Target, a calcium-binding protein: MTERDEEREERIKMEIIVDAYTQDEQAMGWHIYLEEMMDFPFEVRCIDEQEVSPLEEGETVRVIGKPSSEPSLRQQFVTIEWNDREFGVPLSQLEPVEASADTEQAVADWHYWLER

Starting nanobody (VHH), numbered sequentially rather than by an antibody scheme: QVQLQESGGGLVAAGGSLRLSCAASGNTDDVVVYGWYRQAPGKERELVASIFPGGGTGYADSVKGRFTISRDNAKNTVYLAMASLKPEDTAVYYCAAIDADSGFFFFLGESSFAYWGQGTQVTVSS

Here is the predicted structure of the unmutated complex.
Amino acid sequence: MTERDEEREERIKMEIIVDAYTQDEQAMGWHIYLEEMMDFPFEVRCIDEQEVSPLEEGETVRVIGKPSSEPSLRQQFVTIEWNDREFGVPLSQLEPVEASADTEQAVADWHYWLER
Amino acid sequence: QVQLQESGGGLVAAGGSLRLSCAASGNTDDVVVYGWYRQAPGKERELVASIFPGGGTGYADSVKGRFTISRDNAKNTVYLAMASLKPEDTAVYYCAAIDADSGFFFFLGESSFAYWGQGTQVTVSS
């Protein structure tokens, strides 16, 4: 259960999904915000195993970017380096490891949005 | 082209075990991901397990700890070992594959899988 965070709620409403009335408009707002705020590359740790991803809980990998378009209206993906290949994986399964403040805020905002 | 053929389905009592096999033939060197989907009557198909190059695996929450995906590259065969089966696991199970021609970036959605088997029925009785 995620406690309500008024600063994050304000940021989401007034910056991320401002004037977004449909699910696809909200997804685009998130895509733009996350791509602009995250400082690629950065390291992450997998915190949740998912059927769409090869990552194991606790595994660390490097995020190198974001895809140019999102495969889902309900998930945001990032591009990782894994076994000499590039894959798109859900941001929801990742947490930053010693990333910039802007990167950590952006990822935390996304996790907050998914859990509310 | 890749051809996939499932086998090993059947009727099993709740709490039992079953192992599905997926024999792959054709241009199998081009396959990068294998997945097992299932479809219960009246429901949409869902991905339950995936196996990636290098051996990474993923599982849906509903099957974690009970199902294991594996592959035998010498036999070009992918397996789904199912244990502690429940009536809600009753479904047609499909083997599916993504090939390397999907490009440099991909994510796992049903539309990403280019090759599908015919399906094998698993029925779990109470």
């Amino acid at each position: 259960m995620t406690e309500r965070d008024e600063e994050r709620e304000e940021r989401i409403k007034m910056e991320i999904i401002v004037d977004a009335y449909t699910q696809d408009e909200q997804a685009m707002g998130w895509h733009i915000y996350l791509e602009e705020m995250m400082d690629f590359p950065f390291e992450v740790r997998c915190i949740d195993e998912q059927e769409v991803s090869p990552l194991e809980e606790g595994e660390t990998v490097r995020v190198i970017g974001k895809p140019s378009s999102e495969p889902s209206l309900r998930q945001q993906f990032v591009t990782i380096e894994w076994n000499d290949r590039e894959f798109g994986v859900p941001l929801s399964q990742l947490e930053p490891v010693e990333a910039s403040a802007d990167t950590e805020q952006a990822v935390a905002d996304w996790h907050y949005w998914l859990e509310r | 082209q890749v051809q996939l053929q499932e086998s090993g389905g059947g009727l099993v009592a709740a709490g039992g075990s079953l192992r599905l096999s997926c024999a792959a033939s054709g241009n199998t060197d081009d396959v990068v991901v294998y997945g097992w989907y299932r479809q219960a009557p009246g429901k949409e198909r869902e991905l339950v397990a995936s196996i990636f190059p290098g051996g990474g695996t993923g599982y849906a929450d509903s099957v974690k700890g009970r199902f294991t995906i594996s592959r035998d590259n010498a036999k070009n065969t992918v397996y789904l070992a199912m244990a502690s089966l429940k009536p809600e696991d009753t479904a047609v199970y499909y083997c599916a594959a993504i090939d390397a021609d999907s490009g440099f970036f991909f994510f796992l959605g049903e539309s990403s899988f280019a090759y599908w088997g015919q399906g094998t029925q698993v029925t779990v009785s109470s």

All structures were computed, and each effect came from comparing predicted interfaces, not from a measurement.

## T57I

The T57I mutant ranked about level with the starting design. In the binder's CDR2, T57 only grazed the target's loop residues S53 and P54, and isoleucine did the same. Exchanging a hydroxyl for more hydrocarbon can pay off when the side chain is buried, but this one probably lay too far out to bury much. The starting design remained the baseline.

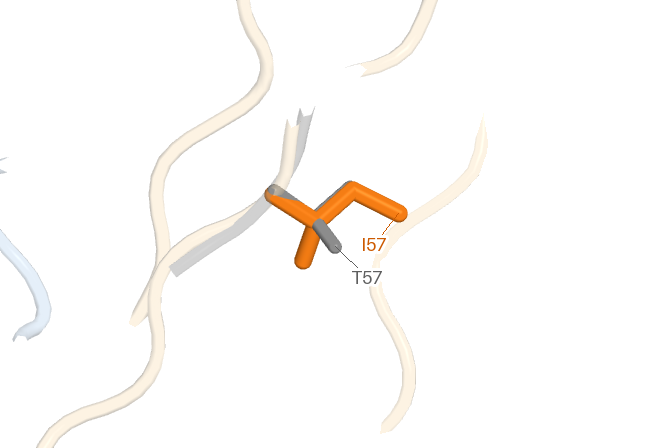
T57I in close-up, with the old side chain gray and the new one orange; target residues, blue when shown, are too distant to be drawn here. Dashes in these pictures mark polar contacts in a single prediction; the text goes by what most predictions agree on, which may be fewer bonds.

## S50P

S50P was predicted to be deleterious. The binder's S50, in CDR2, had made a hydrogen bond to the backbone of the target's E51, and with proline the model could not settle on a binding mode. Proline has no hydroxyl and also restricts the backbone. Loss of the serine's hydrogen bond was a plausible cause, though there was no reliable structure to confirm it. Serine stayed.

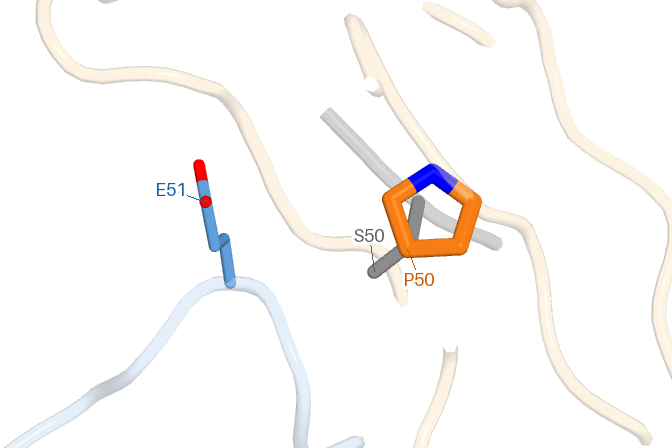
The S50P substitution beside the target's E51.

## G58W

Substituting G58W gave a mutant that came out behind in the prediction. G58 of the binder's CDR2 lay in light contact with the target's Q50, E51 and S53, whereas the tryptophan mutant could not be placed with confidence. Glycine has no side chain, so it can let two chains approach closely, and there may have been no room for one beside this target loop. The baseline was unchanged.

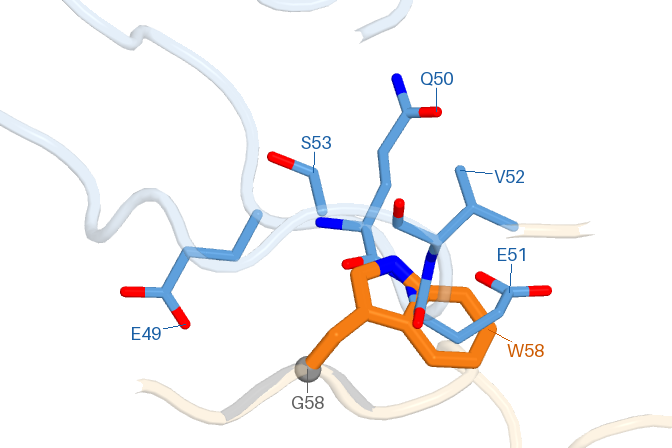
G58W laid onto the earlier design's pose, with target residues E49, Q50, E51, V52 and S53.

## F106L

F106L was predicted to be neutral. In the binder's CDR3, F106 rested against the target's F87 and formed a main-chain hydrogen bond with G88, both in a target strand. Leucine kept these interactions and added a main-chain bond to the target's E86. Elsewhere, the binder's A60 came against the target's E51, and the binder's F105 against E86.

The extra contacts did not improve the ranking. Since main-chain bonds need no particular side chain, and leucine still offered a hydrophobic surface to F87, the aromatic ring appeared dispensable. The substitution was not carried forward.

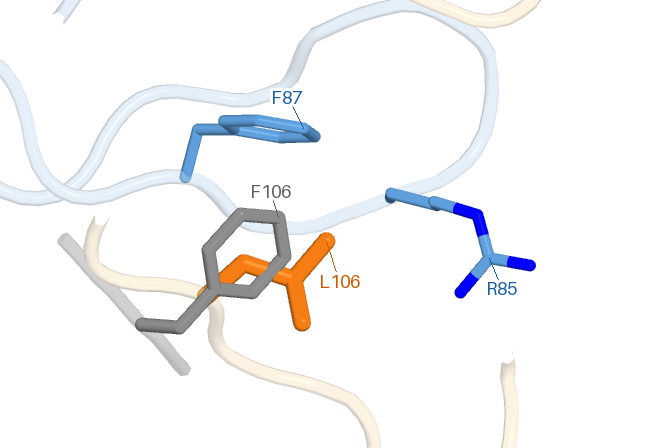
F106L with the target's R85 and F87.

## T57K

With T57K, the prediction was essentially unchanged. Like the threonine it replaced, the binder's lysine merely brushed S53 and P54 of the target. A positive charge might seem suited to a target so rich in acidic residues, but this one found no salt-bridge partner. Together with T57I, the result suggested that position 57 was peripheral and tolerant. The baseline kept threonine.

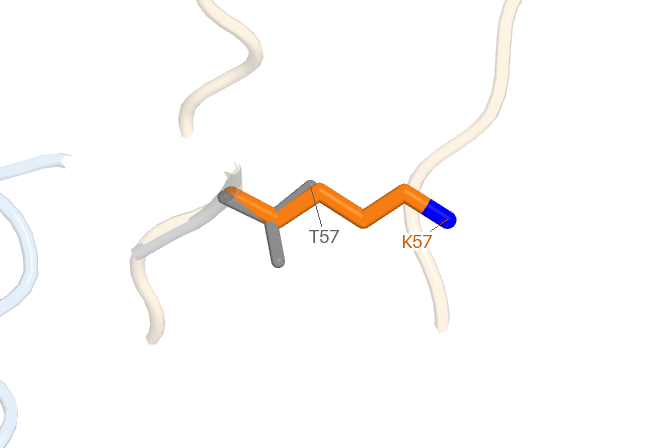
The T57K substitution, with no target residue near enough to be drawn.

## S50D

The S50D mutant ranked far lower than the baseline. The binder's serine had been hydrogen-bonded to the main chain of the target's E51, and aspartate left the complex without a dependable predicted arrangement. Aspartate is larger than serine and, when charged, cannot donate a hydrogen bond from its side chain, so it was probably a poor stand-in for the hydroxyl. Its charge near an acidic target loop may have added to the cost. It was not kept.

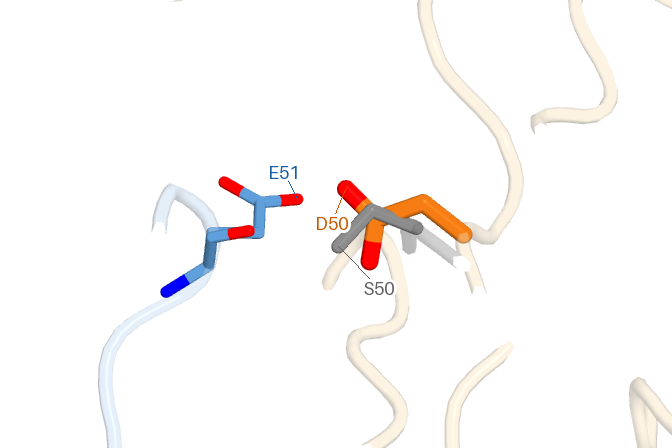
S50D next to E51 of the target.

## S50G

S50G was predicted to weaken binding. Glycine removed the binder side chain that had bonded to the target's E51 backbone, and the position of the nanobody became uncertain. Because glycine adds neither bulk nor charge, crowding could not account for every loss at position 50. The simpler inference was that the serine hydroxyl itself contributed, and the baseline retained it.

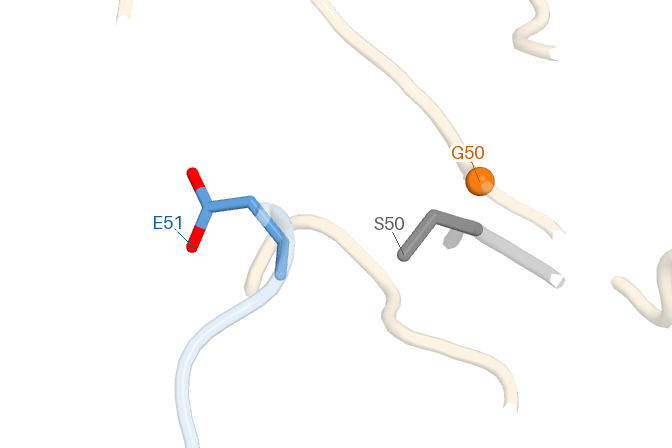
The S50G substitution, shown with target residue E51.

## G58Y

G58Y ranked lower than the baseline. Where the binder's glycine had lightly touched Q50, E51 and S53 of the target, tyrosine yielded no trustworthy complex. Although smaller than tryptophan and equipped with a hydroxyl, it still brought a rigid ring to a place that seemed to need close backbone approach. Glycine was retained.

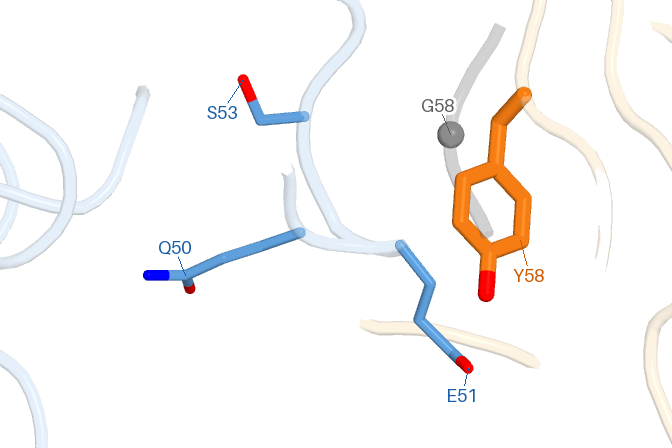
G58Y alongside the target's Q50, E51 and S53.

## G58T

The G58T mutant came out behind in the prediction. The slight contacts of the binder's G58 with the target's Q50, E51 and S53 again gave way to an uncertain placement. Threonine is much smaller than the aromatic residues, so the problem seemed to extend beyond large rings. Even a short, branched side chain may have been too much, or CDR2 may have relied on glycine's backbone freedom. The starting design was still the baseline.

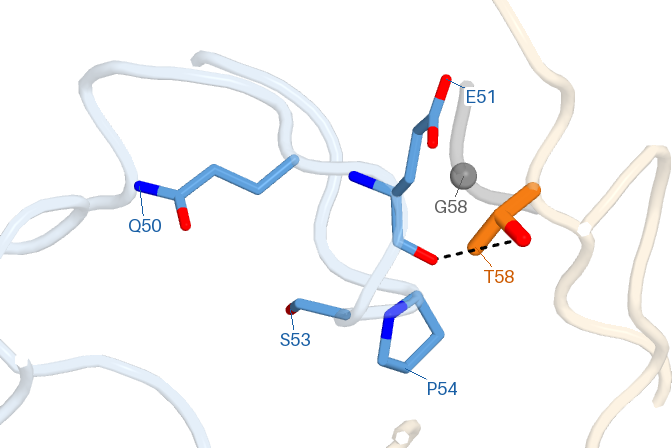
G58T with Q50, E51, S53 and P54 of the target.

## F107Q

F107Q was predicted to be beneficial. The binder's F107, in CDR3, had lain against the target's P71 and F77. Glutamine gave up P71 but stayed against F77, gained contact with G88 and formed a hydrogen bond to the target's loop residue S69. Other contacts appeared too: the binder's L47, A60 and F105 met the target's V52, E51 and E86, respectively.

This spot on the target offered both an aromatic surface and a polar partner. Glutamine probably suited it because its methylene groups could lie against the former while its amide reached the latter. The A60 and F105 contacts had also appeared in the neutral F106L mutant, which made them a less likely explanation. F107Q became the baseline.

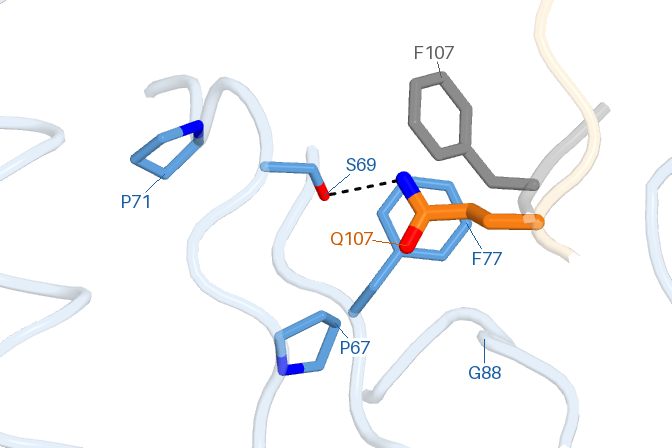
F107Q among the target's P67, S69, P71, F77 and G88.

## A100G

Added to the F107Q baseline, A100G made no clear difference to the ranking. Neither alanine nor glycine at this CDR3 position had a consistent contact with the target. Further along the loop, the binder's F106 lost its contact with the target's R85 and its main-chain bond to E86, perhaps because glycine loosened CDR3. Those losses carried no evident penalty, so the prediction seemed not to hinge on them. Alanine stayed.

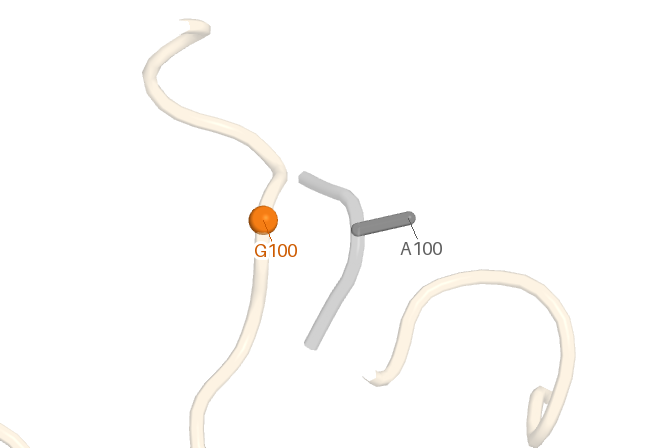
The A100G substitution, which has no target residue close enough to show.

## G109L

G109L ranked far higher than the baseline. The binder's G109, in CDR3, had made no lasting contact with the target, whereas leucine settled against the target's E70 and F77. In addition, the binder's S111 formed a hydrogen bond to E70, and its CDR1 residue V32 came against the target's R85.

Leucine most likely filled unused space, covering the F77 ring and the hydrocarbon part of E70. Replacing a flexible glycine may also have steadied the loop and helped S111 reach its partner. Unlike G58, this glycine apparently had room beside it for a side chain. The baseline became F107Q/G109L.

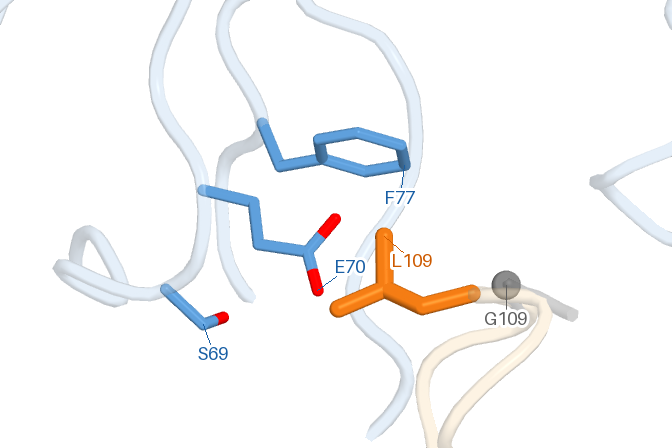
G109L with target residues S69, E70 and F77.

## S50N

On this baseline, S50N was predicted to be strongly deleterious. The binder's S50 still bonded to the backbone of the target's E51, and with asparagine no binding mode emerged with confidence. Asparagine is uncharged and can donate hydrogen bonds, so neither charge repulsion nor the mere absence of a donor explained the whole series at this position. The site seemed to require the short reach and geometry of serine's hydroxyl. The substitution was dropped.

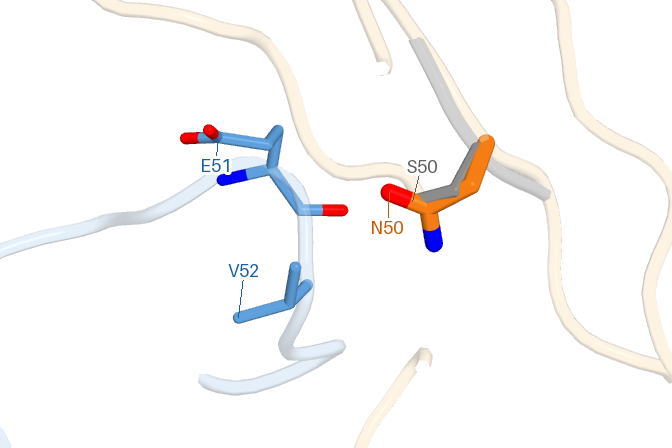
S50N laid onto the earlier design's pose, with the target's E51 and V52.

## G56P

The G56P mutant came out ahead in the prediction. In the binder's CDR2, G56 had no steady partner on the target, but proline nestled against the target's P54 and W82. The binder's framework residue K64 meanwhile lost its packing contact with the target's E49.

Proline rings pair well with aromatic side chains and with other prolines, so the new nonpolar contact probably outweighed that loss. A stiffer CDR2 may have helped as well. The substitution was carried forward, making G56P/F107Q/G109L the baseline.

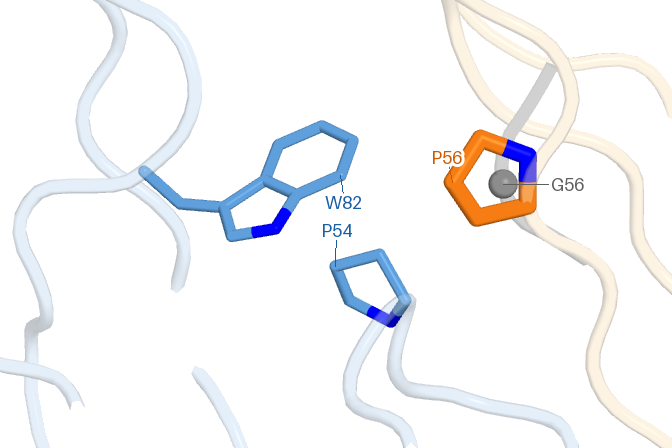
G56P against the target's P54 and W82.

## L108P

L108P came out far behind the baseline in the prediction. The binder's L108, in CDR3, touched the target's V52, and so did proline, so the contacts did not explain the drop. Proline may have covered V52 less fully, or strained the backbone between the binder's Q107 and L109. Leucine was retained.

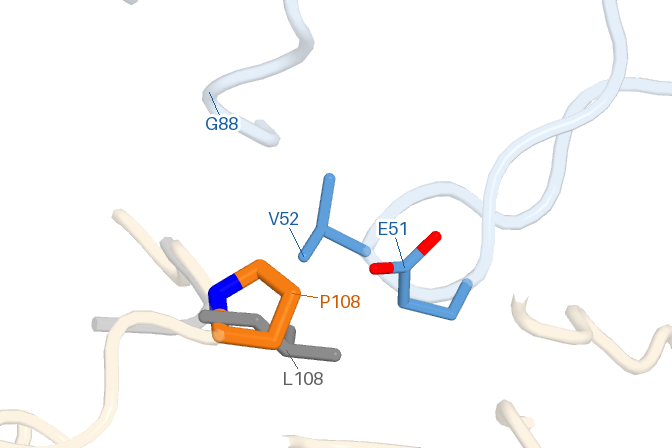
L108P with the target's E51, V52 and G88.

## Final design and target preferences

The best design was G56P/F107Q/G109L, which ranked far higher than the starting nanobody and had a confidently predicted interface.

Final sequence: QVQLQESGGGLVAAGGSLRLSCAASGNTDDVVVYGWYRQAPGKERELVASIFPGGPTGYADSVKGRFTISRDNAKNTVYLAMASLKPEDTAVYYCAAIDADSGFFFQLLESSFAYWGQGTQVTVSS

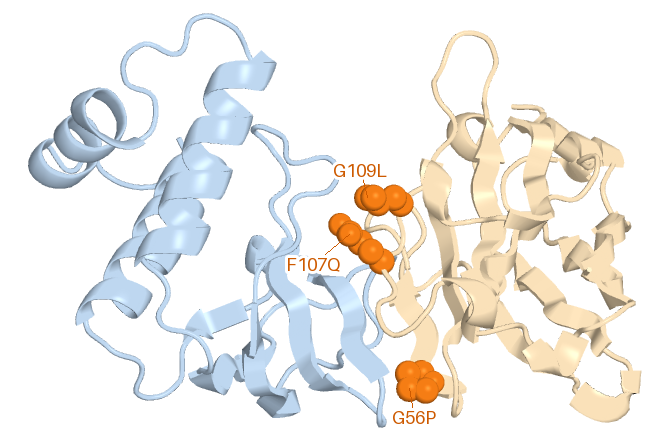
The whole final complex, with the target pale blue, the binder pale orange and the side chains that differ from the start as orange spheres.

CDR3 carried much of the modelled interface. The binder's F104 and F106 made main-chain hydrogen bonds to the target's E86–G88 strand, while F105 lay across P67, T79 and that strand. The predictions favored a hydrophobic residue at binder position 106, where phenylalanine and leucine served about equally. They preferred glutamine at 107, bridging the target's S69 and F77, and leucine at 108, against V52. The largest gain came from leucine at 109, against the target's E70 and F77, with the binder's S111 bonding to E70.

CDR2 held the target's E51–P54 loop and W82. Here the predictions favored the binder's serine at 50 for its bond to the E51 backbone, glycine at 58, and proline at 56 against P54 and W82. The binder's F52 covered the same nonpolar patch and its Y59 made a main-chain bond to E51, though neither was varied. The binder's D61 remained near the like-charged D48 of the target, with an untested effect.

Overall, the predictions favored adding nonpolar side chains where the target's F77 and W82 had room for them, and matching its polar groups with partners of the right reach. The substitutions tried at binder positions 57 and 100 brought nothing. The predictions argued against replacing the binder's S50, adding a side chain at 58, or placing proline at 108.